Target, the N-terminal domain-containing IS110-like transposase protein from Capnocytophaga: MSYVGVDISKDSFVVAFSSASKSKTITYQNDDKGIEKFINTLDKEQHHCVMEATGNYGVNLLYHLCEQEIKVSLINPKQSNFLSKMKLSTAKTDNKDARLLVEYGEKNES

Starting design, a 64-residue minibinder: MNLEYRLYKSKKGNKIEIEAFDGNEEVDVMYYDKEKKVLEAYKSSEKTAEELAKLLGVPVEILQ

The site centres on the target's strand from Val72 to Ile75, with the helical face from Val59 to Glu67, the loop from Ala53 to Asn56 and the stretch from Asn76 to Gln79 around it. The binder pairs its first strand with the target's strand and sets the end of its helix against the loop. Every structure and binding effect described here is computed, not measured.

## Positions 51 and 56

Which way does affinity shift with phenylalanine in place of Glu51 and valine in place of Leu56, both in the binder's helix?

Prediction: Downward; affinity likely drops. Phe51 rests against target Asn76, which glutamate only grazed. Leu56, however, lay against target Ala53, and the shorter valine merely brushes target Gly55 and Asn56. Losing that nonpolar contact may be the cost, but this variant cannot separate the edits.

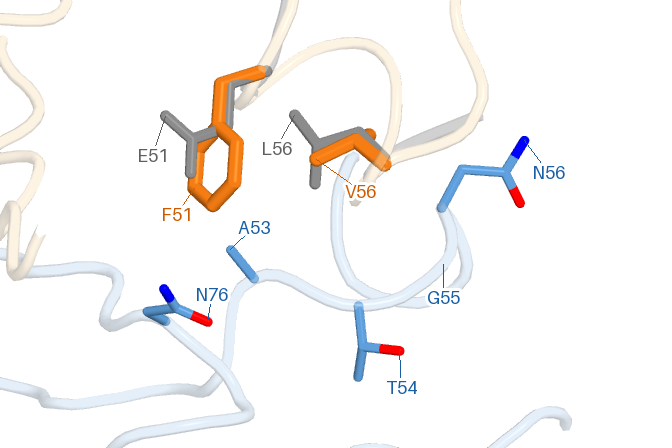
Phe51 and Val56 near target Ala53, Gly55, Asn56 and Asn76, with old side chains gray, new ones orange and target residues blue. These views use one predicted model apiece and draw its polar contacts as dashes; the text counts only contacts that most of the models share.

## Position 58

If you try isoleucine in place of Val58, in a binder loop, what do you anticipate?

Prediction: Essentially no change. Neither side chain holds a lasting contact with the target. Binder Leu7 and Ile16 pick up target Cys66, with no evident benefit.

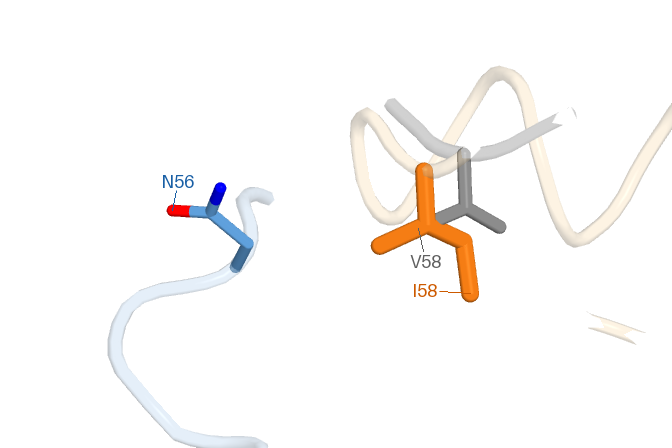
Isoleucine in place of Val58, with target Asn56.

## Positions 5 and 7

Suppose the binder's first strand takes arginine in place of Tyr5 and lysine in place of Leu7. What happens to binding?

Prediction: It probably weakens greatly, and the binder finds no reliable placement. Tyr5 lay against target Leu74 and Leu7 against target Leu62 and Leu74, while their backbones hydrogen-bonded to target Leu74 and Val72, respectively. Charged groups are costly to bury among leucines, a plausible explanation, though either edit could be responsible.

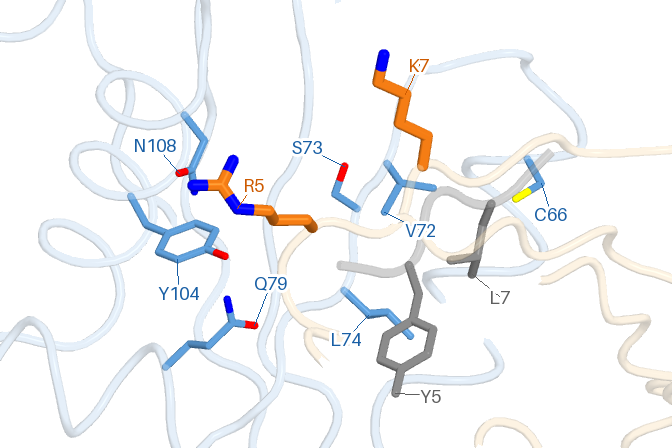
Arg5 and Lys7 laid onto the earlier design's pose, with target residues including Cys66, Val72 and Leu74.

## Position 35

Does lysine in place of Glu35 improve binding?

Prediction: No, it is roughly neutral. This binder loop residue makes no consistent contact with the target before or after, which probably explains why reversing its charge matters so little.

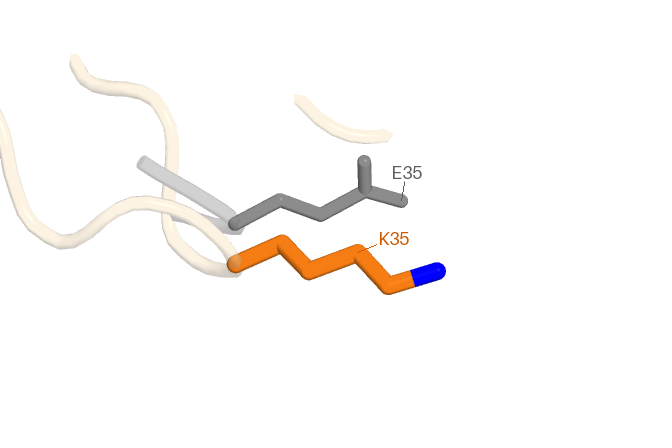
Lysine in place of Glu35, with no target residue close enough to draw.

## Position 55

With isoleucine in place of Leu55, in the binder's helix, in which direction does binding move?

Prediction: Downward; binding deteriorates. Leucine nestles against target Ala53 and Pro77 and forms a backbone hydrogen bond with target Gly55. Isoleucine keeps the bond and Ala53 but loses Pro77, and neighbouring binder Leu56 lets go of Ala53. The two side chains are equal in size and similarly hydrophobic, so shape seems to matter.

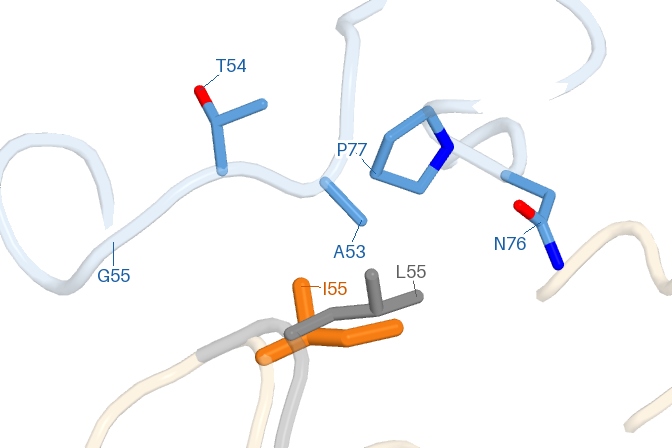
Isoleucine in place of Leu55, with target Ala53, Gly55 and Pro77.

## Positions 5 and 51

Is a variant with glutamine in place of Tyr5 and asparagine in place of Glu51 an improvement over the best design so far?

Prediction: No, it is a large step backward, with no dependable bound arrangement. Glu51 only skimmed target Asn76, whereas Tyr5 covered target Leu74 within the paired strands. Trading that ring for a polar amide is the likelier cause, though it is not tested alone.

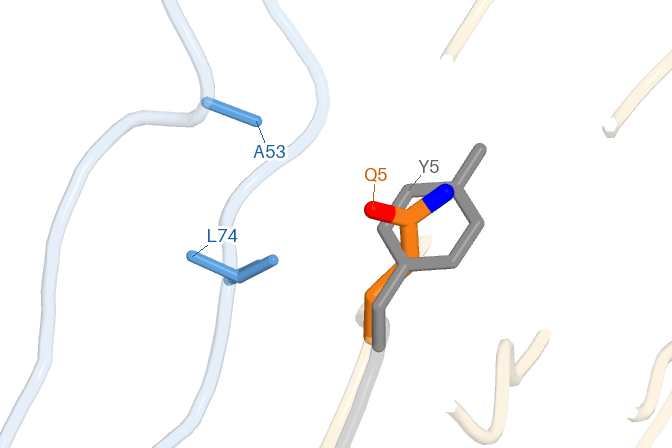
Glutamine in place of Tyr5, with target Ala53 and Leu74.

## Positions 5 and 34

Which way does affinity go with methionine in place of Tyr5 and phenylalanine in place of Lys34?

Prediction: Sharply downward. Yet Met5 keeps both the backbone bond and the side-chain contact with target Leu74. In its binder loop, Phe34 retains lysine's contact with target Tyr63 and adds target Val59. These contacts do not explain the decline. Flexible methionine may be a poor substitute for a ring, but Phe34 could also be at fault.

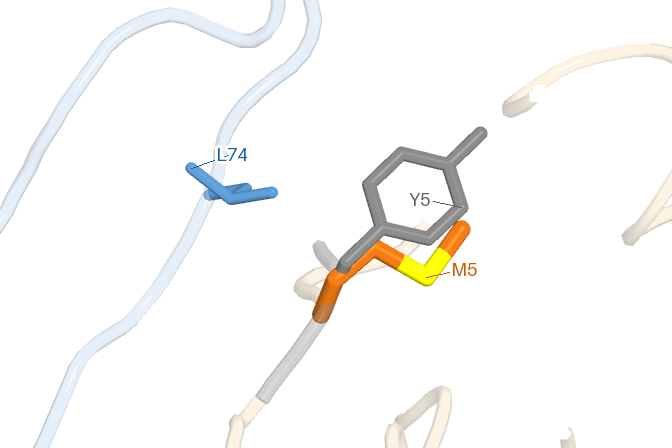
Methionine in place of Tyr5, with target Leu74.

## Position 51

What would you expect from arginine in place of Glu51?

Prediction: Essentially no change in binding. The faint touch on target Asn76 disappears and the charge reverses, so this helix position appears to contribute little. That points suspicion toward the edits at 56 and 5 in the earlier pairs, without clearing phenylalanine or asparagine at 51.

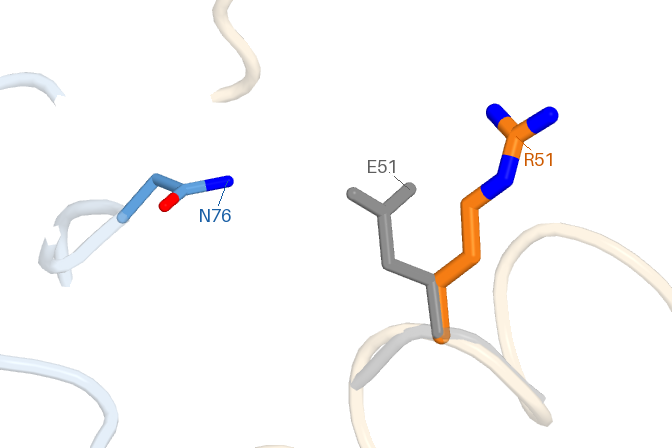
Arginine in place of Glu51, with target Asn76.

## Position 55 again

Suppose histidine is introduced in place of Leu55. What becomes of binding?

Prediction: It probably weakens. Histidine still meets target Ala53 and Pro77 and keeps the backbone bond to target Gly55, so no lost partner accounts for the result. A flat, polar ring presumably fits this small nonpolar patch less well than leucine.

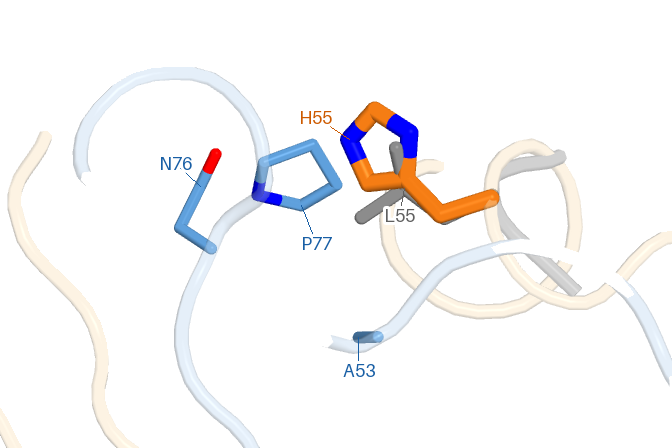
Histidine in place of Leu55, with target Ala53, Asn76 and Pro77.

## Positions 15 and 28

Do glutamine in place of Lys15 and glycine in place of Asp28 improve binding?

Prediction: Yes. These positions, on the binder's second and third strands, engage the target neither before nor after. Elsewhere, binder Leu7 gains side-chain contact with target Val72, and the backbone of binder Gly13 hydrogen-bonds to target Tyr63. The binder may settle slightly differently, though neither edit can take sole credit. Both carry forward in the best design so far.

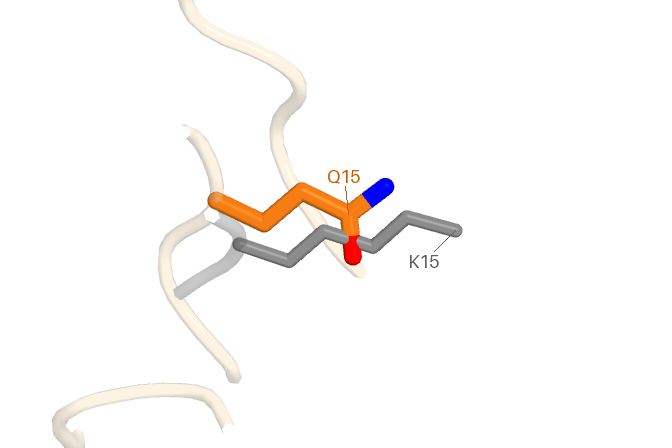
Glutamine in place of Lys15, with no target residue within drawing range.

## Position 10

For alanine in place of Ser10, what is the direction of any change?

Prediction: Upward; binding improves. The edit removes a hydroxyl from the loop after the binder's first strand. Neither residue has a stable target partner, so the contacts leave the gain unexplained. Ala10 joins the best design so far.

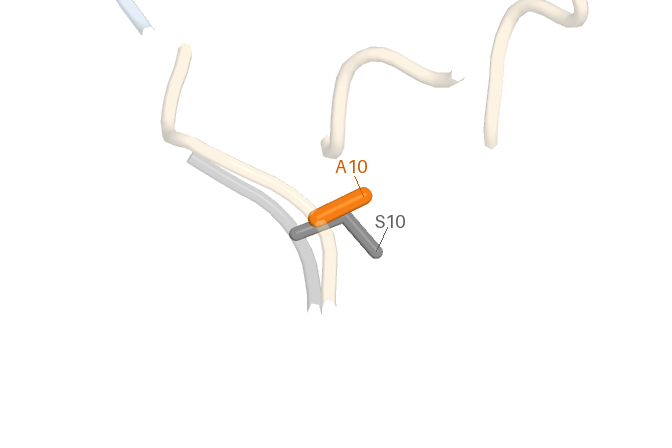
Alanine in place of Ser10, with no target residue near enough to show.

## Positions 3 and 19

Does a variant with isoleucine in place of Leu3 and arginine in place of Glu19 beat the best design so far?

Prediction: Yes, it is an improvement. Just ahead of the binder's first strand, Leu3 brushed target Asn76 and Gln79; Ile3 instead grazes target Leu74, Ile75 and Asn76. Position 19, on the second strand, stays out of the interface. Such light contacts give no clear explanation and single out neither edit. Both are kept.

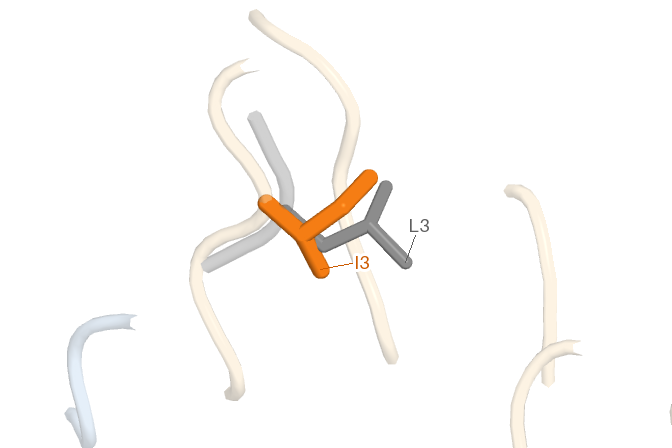
Isoleucine in place of Leu3, with no target residue close enough to draw.

## Position 47

In which direction does glutamate in place of Lys47 shift affinity?

Prediction: Neither; affinity is likely unchanged. This binder helix position has no regular target partner with either charge. A backbone hydrogen bond appears between binder Ile3 and target Gln79 without a clear gain, and Lys47 stays.

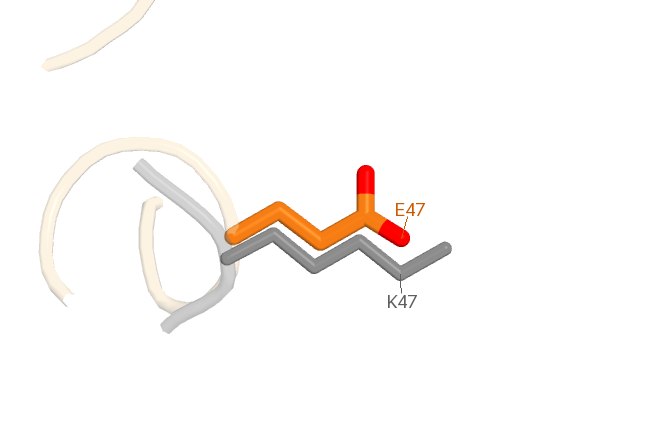
Glutamate in place of Lys47, with no target residue within drawing range.

## Position 4

If you put isoleucine in place of Glu4, on the binder's first strand, what outcome do you anticipate?

Prediction: Essentially no change. Glutamate lies against target Ser73 and hydrogen-bonds to it. Isoleucine gives that up and leans on target Tyr104 and Glu109, while binder Arg6 forms a salt bridge with Glu109. The losses and gains seem to cancel, and Glu4 remains.

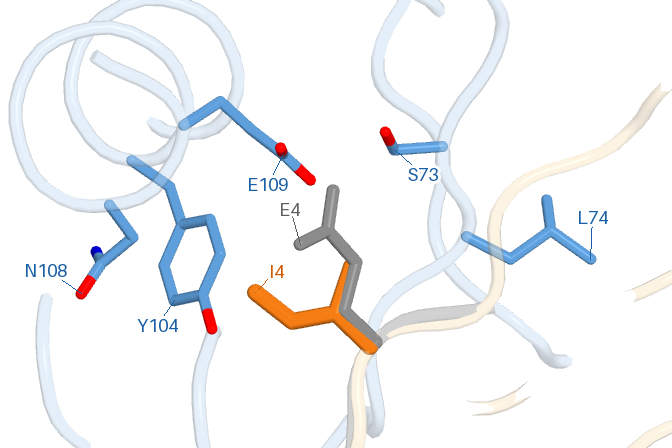
Isoleucine in place of Glu4, with target residues including Ser73, Tyr104 and Glu109.

## Positions 7 and 55

Suppose the binder has lysine in place of Leu7 and glycine in place of Leu55. How does binding respond?

Prediction: It probably weakens severely, and no credible docked position emerges. By now Leu7 sits among target Leu62, Cys66, Val72 and Leu74, a hydrophobic cluster ill suited to a charge. Glycine leaves no side chain to cover target Ala53 and Pro77 and may loosen the binder's helix. Either edit could do harm.

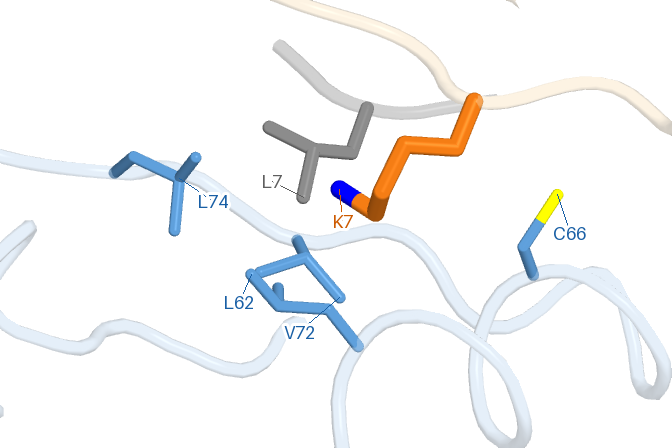
Lysine in place of Leu7, with target Leu62, Cys66, Val72 and Leu74.

## Positions 8 and 55

Do phenylalanine in place of Tyr8 and valine in place of Leu55 improve binding?

Prediction: No, they make it worse. On the binder's first strand, either ring at 8 only brushes target Cys66. Val55 retains target Ala53, Pro77 and the backbone bond to Gly55, but its shorter side chain may fill the space less snugly. This variant alone cannot assign the loss.

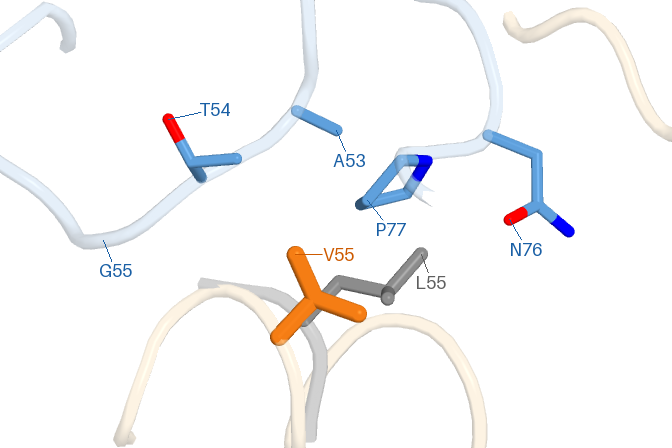
Valine in place of Leu55, with target Ala53, Gly55 and Pro77.

## Position 8

With only phenylalanine in place of Tyr8, which way does binding move?

Prediction: No directional change. The glancing contact with target Cys66 persists, and the hydroxyl seems dispensable, though the edit is not kept. This implicates Val55 in the preceding decline.

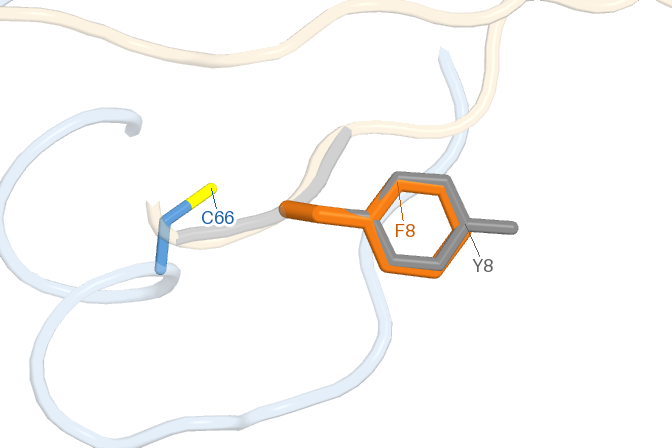
Phenylalanine in place of Tyr8, with target Cys66.

## What the target asks of a binder

The best design overall carries Ile3, Ala10, Gln15, Arg19 and Gly28: MNIEYRLYKAKKGNQIEIRAFDGNEEVGVMYYDKEKKVLEAYKSSEKTAEELAKLLGVPVEILQ

It is predicted to bind far better than the start, with a confidently modelled interface.

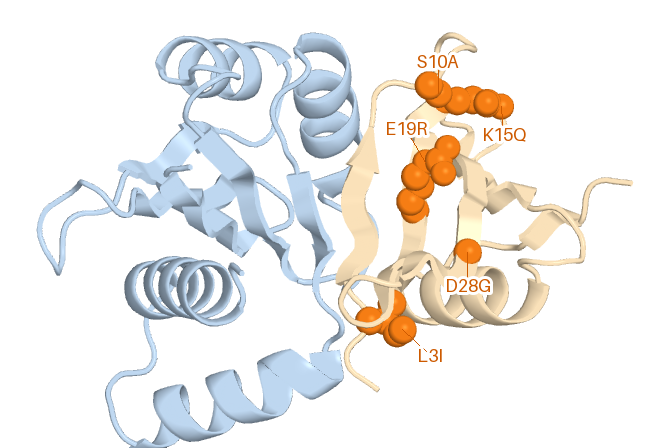
The whole final complex, target pale blue and binder pale orange, with side chains that differ from the start as orange spheres.

The predictions favor a binder strand paired with target Val72 and Leu74, with tyrosine at binder position 5 against Leu74 and leucine at 7 in the hydrophobic cluster. Every variant altering either fares far worse, although each includes a second edit. At binder position 55 they favor leucine over isoleucine, histidine and apparently valine for covering target Ala53 and Pro77; the case for Leu56 beside it is more tentative.

Around this core, binder Ile16, Tyr32 and Lys34 cover the target helix at Val59, Leu62 and Tyr63. Binder Lys9 meets target Glu67, and binder Asn2 hydrogen-bonds to target Gln79. Binder position 4 accepts glutamate or isoleucine, and 35, 47 and 51 tolerate charge reversal.

The predicted gains all come from positions with little or no target contact, for reasons that remain uncertain. The predictions therefore favor exploring those positions while preserving the core, and avoiding charged or strongly polar replacements at 5 and 7 and smaller or differently shaped side chains at 55.